Researcher: The target is a type II toxin-antitoxin system RelE/ParE family toxin from Alphaproteobacteria, possibly just one domain of it.

Target sequence: MSRAVLAPIAERDLLQIVRWIAQDNPAVAMAFRDALNDIATSIGNHPEIGVVKSCLASPSTRFLTIKGFPYVVVYTTDKTPPLIVRVIHGARDFPEVLRDL

Starting minibinder: SNLSKKEIKKIADKKADILFVEWQEDKDKAFENGESKEVFEKIKQKYVKKAEDLKKFLEENGVSSKSAINFILFIEN

Structure prediction before any mutation:
Amino acid sequence: MSRAVLAPIAERDLLQIVRWIAQDNPAVAMAFRDALNDIATSIGNHPEIGVVKSCLASPSTRFLTIKGFPYVVVYTTDKTPPLIVRVIHGARDFPEVLRDL
Amino acid sequence: SNLSKKEIKKIADKKADILFVEWQEDKDKAFENGESKEVFEKIKQKYVKKAEDLKKFLEENGVSSKSAINFILFIEN
């Protein structure tokens, strides 16, 4: 059983998002954290589940939306297990975040 | 009735959040239903238009926000 690993900056992304949501609704913040844990497992088991967006990032970088949340997991398949490099807001945090990938 | 630029930006960012989730839901439903590429393209154009309307709203209120532009970039690529 494989599970994608969160890079240190992605762990900080997660913490900031959880804090942001929890200000308004702690139960929704917990649901977000649980959803991300499930996604890490899904990526580990199926590294090609996310989509390639060649105009935004290299072909080894994939994007997977988080159902019910306006956030996107950004991960690379260059490593085994796959590495989650960022967790970002799909409508607010591009493309500055993507330049360093 | 007199909204600050900060309040307008907050409303617009919340609208972008909603559009992103609605776009996800429409795509998921179309996938589950086995819809054609034409239907997926129509879904994309629906949300591009909604994001363009949001961009226009921000411009009319003199508020700078990249949410609409970033959403369009994400769904078109």

Modeller: All structures and binding effects here are model predictions, so experiments might show something different.

Researcher: The first step is Phe74→His, in the binder's third helix. Phe74 lies against the target's Lys53, Phe63, Thr65, Val72 and Phe94, and its backbone hydrogen-bonds to Lys53. What happens?

Modeller: It ranks far worse, so the starting design remains the reference. No reliable bound arrangement emerges. This largely hydrophobic patch probably suits phenylalanine better than a smaller, polar ring.

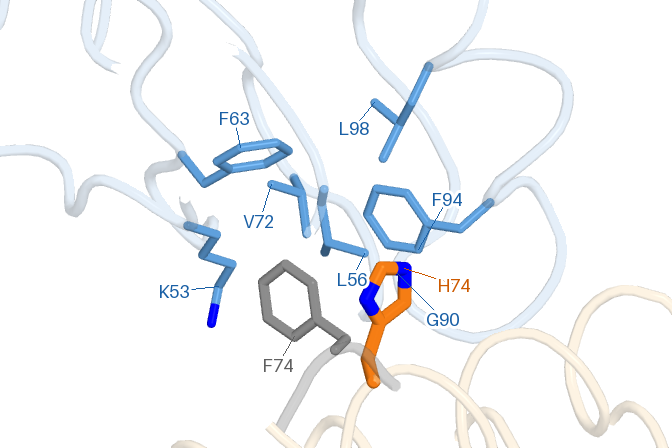
Phe74→His is overlaid on the reference pose near the target's Lys53, Phe63, Val72 and Phe94, with the old side chain gray, the new orange and target residues blue. These views use one predicted model apiece and draw its polar contacts as dashes; only those that persist from model to model count as bonds in the text.

Researcher: What about Asn70→Val, in the same helix? Asn70 touches the target's Ala91 and Phe94, hydrogen-bonding to the latter's backbone.

Modeller: That is expected to hurt badly, and the binder's placement becomes uncertain. Valine's side chain cannot hydrogen-bond, which may leave the target's backbone without a partner.

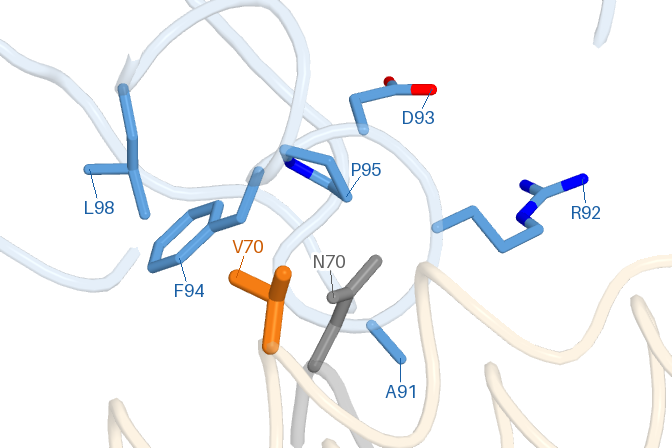
Asn70→Val is shown with the target's Ala91, Arg92, Asp93 and Phe94.

Researcher: And Asn77→Pro? This is the binder's last residue, resting on the target's Cys55 and Leu56.

Modeller: It ranks worse, with no dependable docking. Proline restricts the backbone and lacks an amide hydrogen, which may not suit this tail.

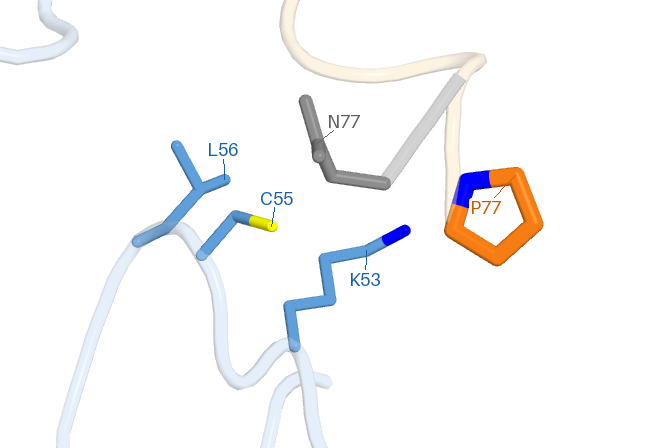
Asn77→Pro is overlaid on the reference pose beside the target's Lys53, Cys55 and Leu56.

Researcher: In the binder's first helix, Asp17 touches the target's Pro70, hydrogen-bonds to His89 and forms a salt bridge with Arg92. How does Asp17→Leu fare?

Modeller: Worse than the reference, and the complex is poorly defined. Leucine can make neither polar interaction, a likely cause.

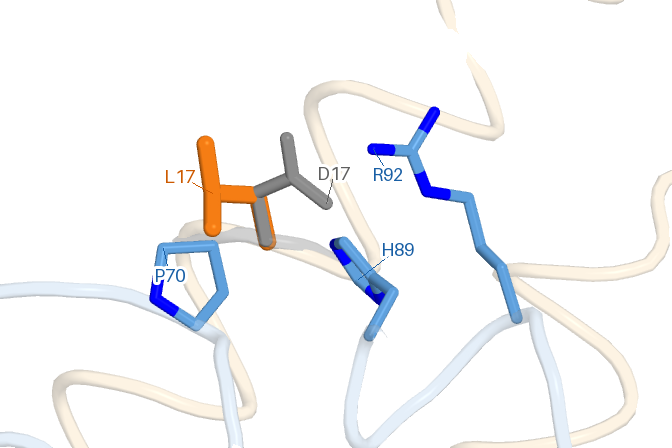
Asp17→Leu is overlaid on the reference pose by the target's Pro70, His89 and Arg92.

Researcher: One turn along, Phe20 sits against the target's Thr65, Pro70, Val72 and Gly90. What does Phe20→Leu do?

Modeller: The replacement is expected to hurt, leaving the binding mode in doubt. Leucine is still hydrophobic, but probably covers this surface less well than a flat ring.

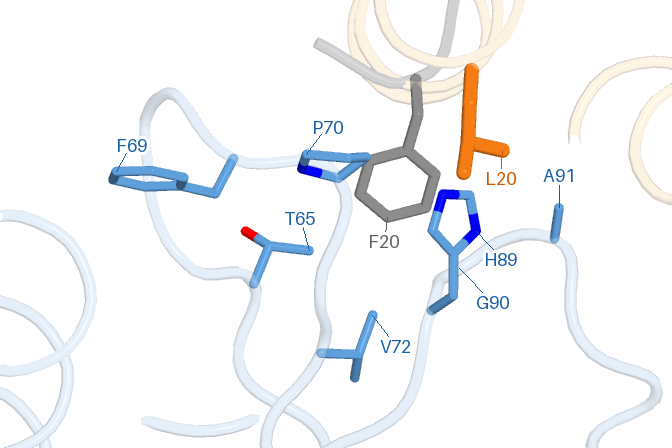
Phe20→Leu appears among the target's Thr65, Pro70, Val72 and Gly90.

Researcher: And Phe20→Asp, at that same patch?

Modeller: That ranks far worse, without a trustworthy pose. It removes the ring and would presumably bury a charge against mostly nonpolar groups.

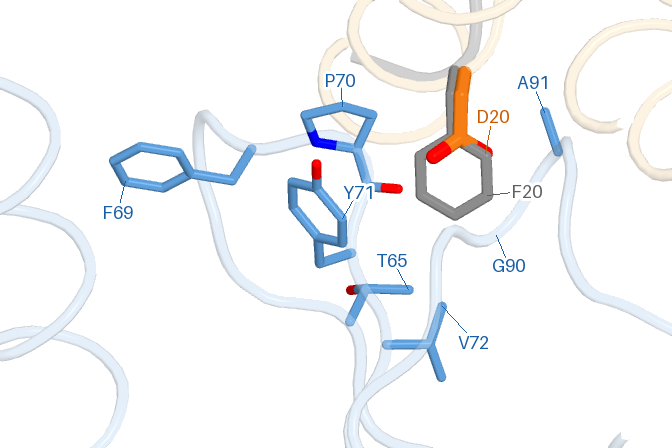
Phe20→Asp is overlaid on the reference pose near the target's Thr65, Pro70 and Val72.

Researcher: What comes of Asn70→Phe, where the binder meets the target's Ala91 and Phe94?

Modeller: A worse ranking and no settled placement, though the drop is smaller than with valine. Neither side chain can hydrogen-bond, suggesting that hydrophobic contact cannot substitute for the amide.

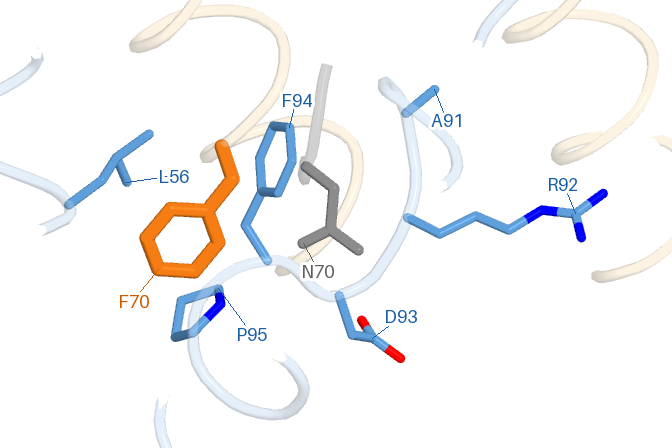
Asn70→Phe is drawn with the target's Ala91, Asp93 and Phe94.

Researcher: Next is Asn77→Tyr, at the tail beside the target's Cys55 and Leu56.

Modeller: This is expected to hurt. The docking is uncertain, and the large ring may be hard to accommodate against that target loop.

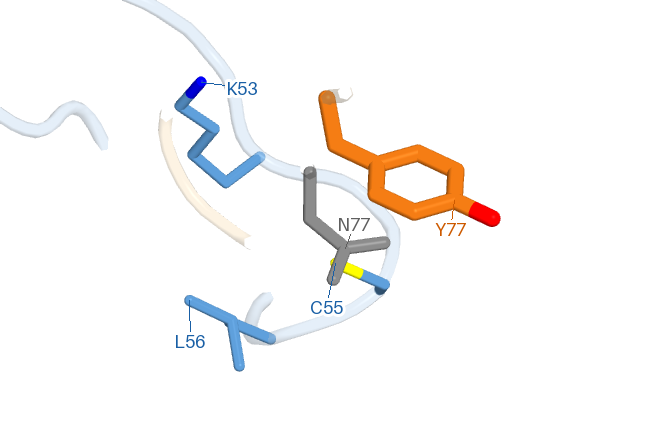
Asn77→Tyr is shown beside the target's Lys53, Cys55 and Leu56.

Researcher: How about Phe20→Trp, over the target's Thr65, Pro70, Val72 and Gly90?

Modeller: It ranks worse and yields no convincing complex. With both leucine and tryptophan falling short, the site seems to select for shape as well as hydrophobicity.

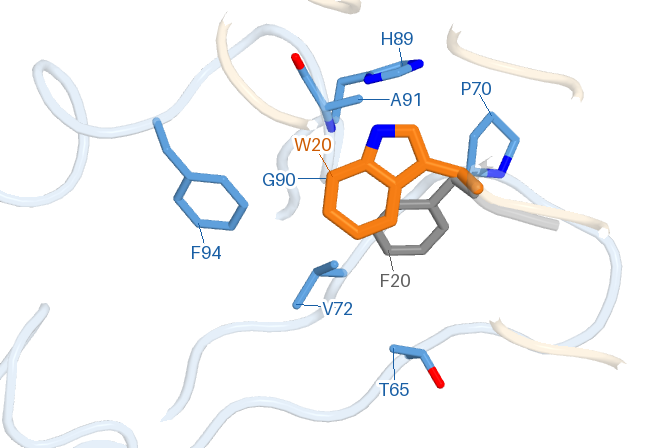
Phe20→Trp is overlaid on the reference pose among the target's Thr65, Pro70, Val72 and Gly90.

Researcher: Phe71, in the binder's third helix, touches only the target's Ala91. What about Phe71→Tyr?

Modeller: The ranking is far worse, and the binder has no clear position. That contact hardly explains so large an effect. The added hydroxyl might crowd the interface or disturb the binder's own packing.

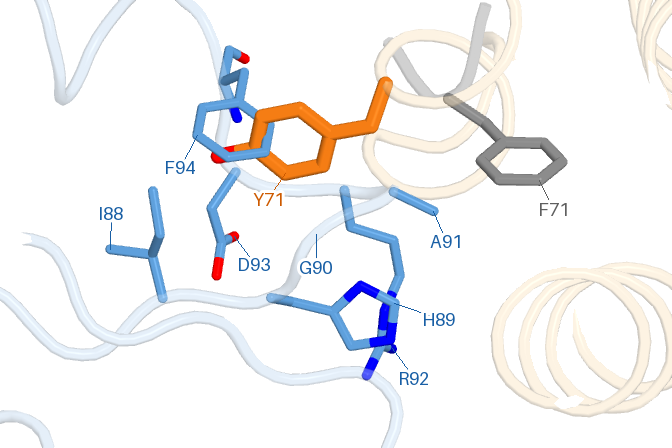
Phe71→Tyr is overlaid on the reference pose near the target's Gly90, Ala91 and Arg92.

Researcher: What does Asn77→Ser do, at the tail's contact with the target's Cys55 and Leu56?

Modeller: It ranks better and becomes the reference. Serine now touches the target's Lys53 instead. A small, polar residue may let the tail settle more easily than rigid proline or bulky tyrosine, though the contact alone doesn't explain the gain.

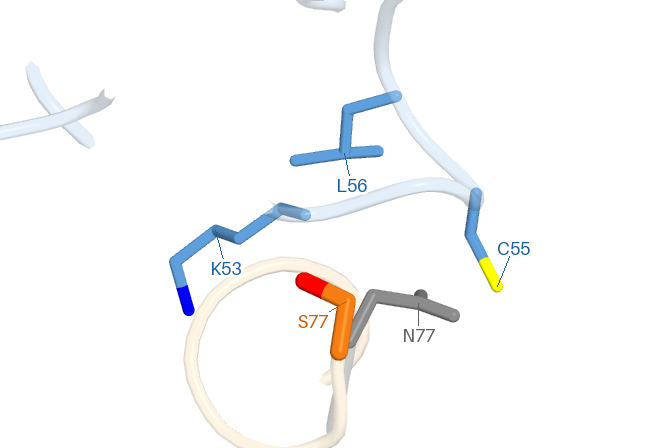
Asn77→Ser is shown with the target's Lys53, Cys55 and Leu56.

Researcher: With Ser77 in place, what about Phe74→Leu? The ring there lies against the target's Lys53, Phe63, Thr65, Val72 and Phe94.

Modeller: Leucine is expected to hurt greatly, and no firm pose results. Histidine keeps a ring and leucine keeps hydrophobicity, but this site appears to need both.

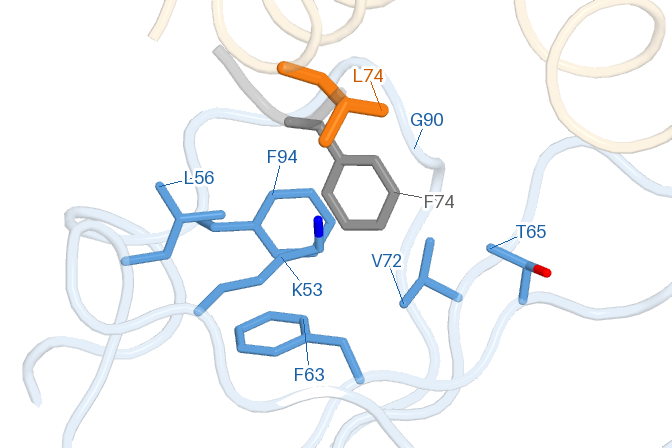
Phe74→Leu is overlaid on the reference pose by the target's Lys53, Phe63, Val72 and Phe94.

Researcher: Then Gln24→Asp, in the first helix. Gln24 touches the target's Thr65 and hydrogen-bonds to the backbone of Ile66, Gly68 and Phe69.

Modeller: This ranks far better and joins Ser77 in the reference. Aspartate gives up those backbone bonds, stays against the target's Thr65 and now hydrogen-bonds to it. The shorter side chain may fit more neatly, with its carboxylate a good partner for threonine, although that exchange doesn't fully explain the gain's size.

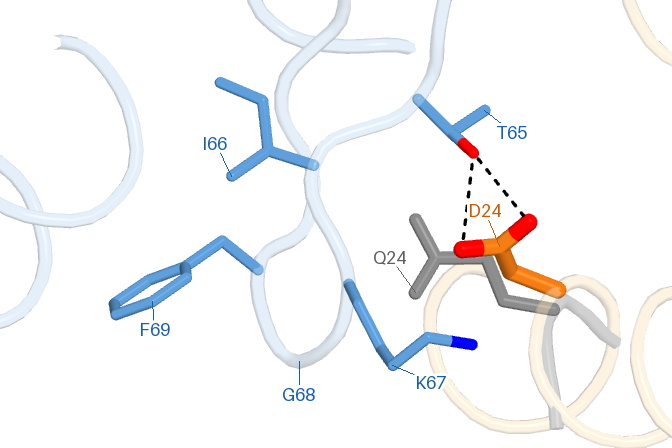
Gln24→Asp appears beside the target's Thr65, Ile66, Gly68 and Phe69.

Researcher: Ala16, in the same helix, has no persistent contact with the target. How does Ala16→Ile do?

Modeller: It is expected to help, and is carried forward with Asp24 and Ser77. Isoleucine only grazes the target's His89 and Ala91. It may fill a little space at the interface's edge or steady the binder's own packing.

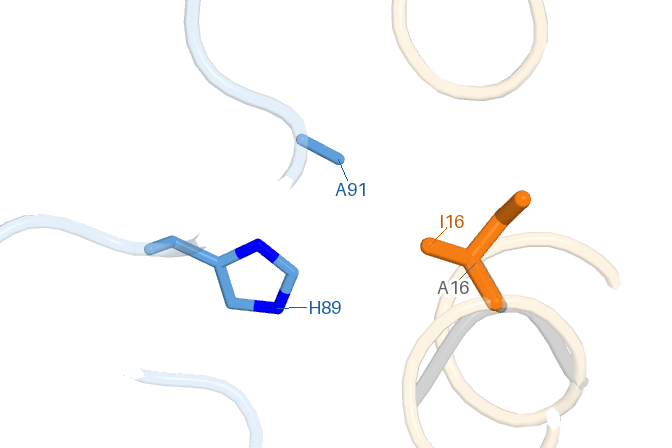
Ala16→Ile is drawn with the target's His89 and Ala91.

Researcher: And Phe20→Thr, against the target's Thr65, Pro70, Val72 and Gly90?

Modeller: Far worse, with the docking unresolved. Like aspartate, threonine is small and polar, and probably leaves the patch uncovered. Both cost more than the hydrophobic replacements.

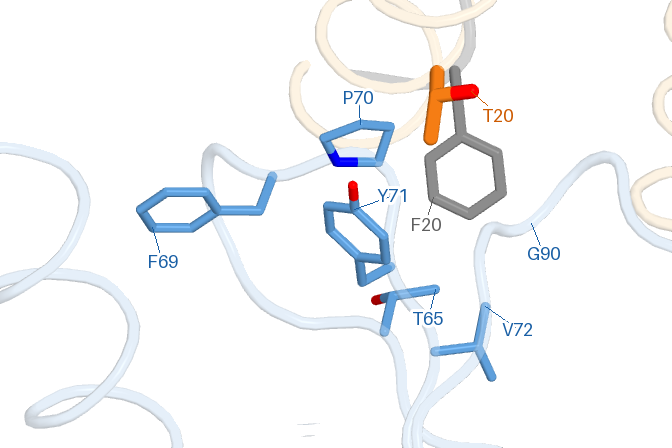
Phe20→Thr is overlaid on the reference pose near the target's Thr65, Pro70 and Val72.

Researcher: What about Ile16→Glu, where the binder brushes the target's His89 and Ala91?

Modeller: It ranks far worse. Glutamate finds no lasting target contact, and the binder shifts. Its Val21 loses the target's Pro70, its Asn70 loses Asp93, and its Phe74 loses Thr65. A charge here seems to unsettle packing well beyond its own position.

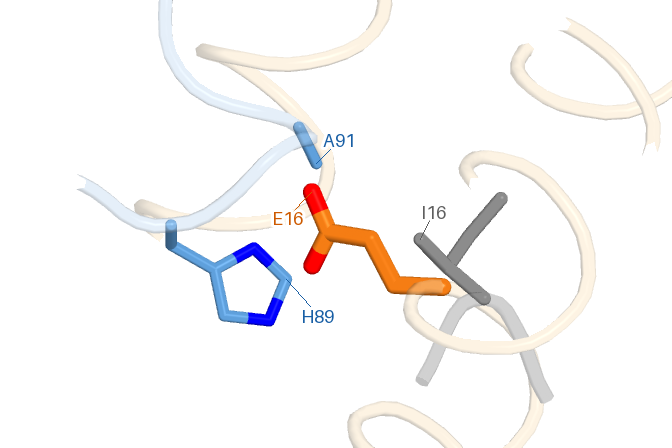
Ile16→Glu is shown with the target's His89 and Ala91.

Researcher: And Phe74→Asp, where the ring meets the target's Lys53, Phe63, Thr65, Val72 and Phe94?

Modeller: A large loss is predicted, with no credible bound arrangement. The target's nearby Lys53 apparently cannot compensate for removing the ring and putting a charge among hydrophobic residues.

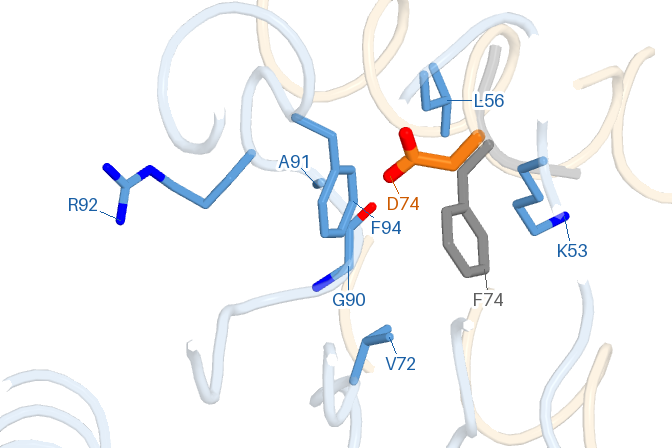
Phe74→Asp is overlaid on the reference pose near the target's Lys53, Val72 and Phe94.

Researcher: Which design comes out best overall?

Modeller: The one carrying Ala16→Ile/Gln24→Asp/Asn77→Ser. It ranks far better than the start, and its interface is predicted with confidence.

Final sequence: SNLSKKEIKKIADKKIDILFVEWDEDKDKAFENGESKEVFEKIKQKYVKKAEDLKKFLEENGVSSKSAINFILFIES

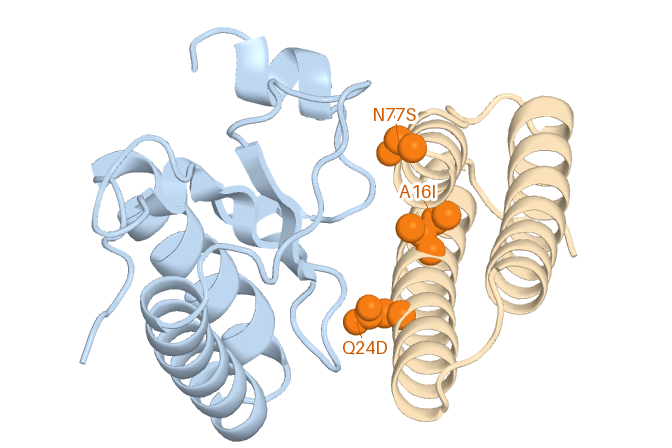
The final complex has the target pale blue, the binder pale orange and the side chains from Ala16→Ile/Gln24→Asp/Asn77→Ser as orange spheres.

Researcher: So what does this target want from a binder?

Modeller: The predictions favor two phenylalanines: binder Phe20 over the target's Thr65, Pro70, Val72 and Gly90, and binder Phe74 against its Lys53, Phe63, Thr65, Val72 and Phe94. Every replacement tried at either ranks worse.

Around them, the predictions favor short polar side chains. In the final model, binder Asp17 hydrogen-bonds to the target's His89, Asp24 to its Thr65, and Asn70 to the backbone of its Ala91. Binder Val21 covers the target's Gly68, Phe69 and Pro70, and binder Glu32 forms a salt bridge with Lys67, though neither position is varied.

At the edges, hydrophobic isoleucine is favored at binder position 16, and small serine at 77, which ends up against the target's Leu56. The changes to avoid in the binder are small polar residues in place of Phe20 or Phe74, hydrophobic ones at 17 or 70, glutamate at 16, tyrosine at 71, and proline or tyrosine at 77.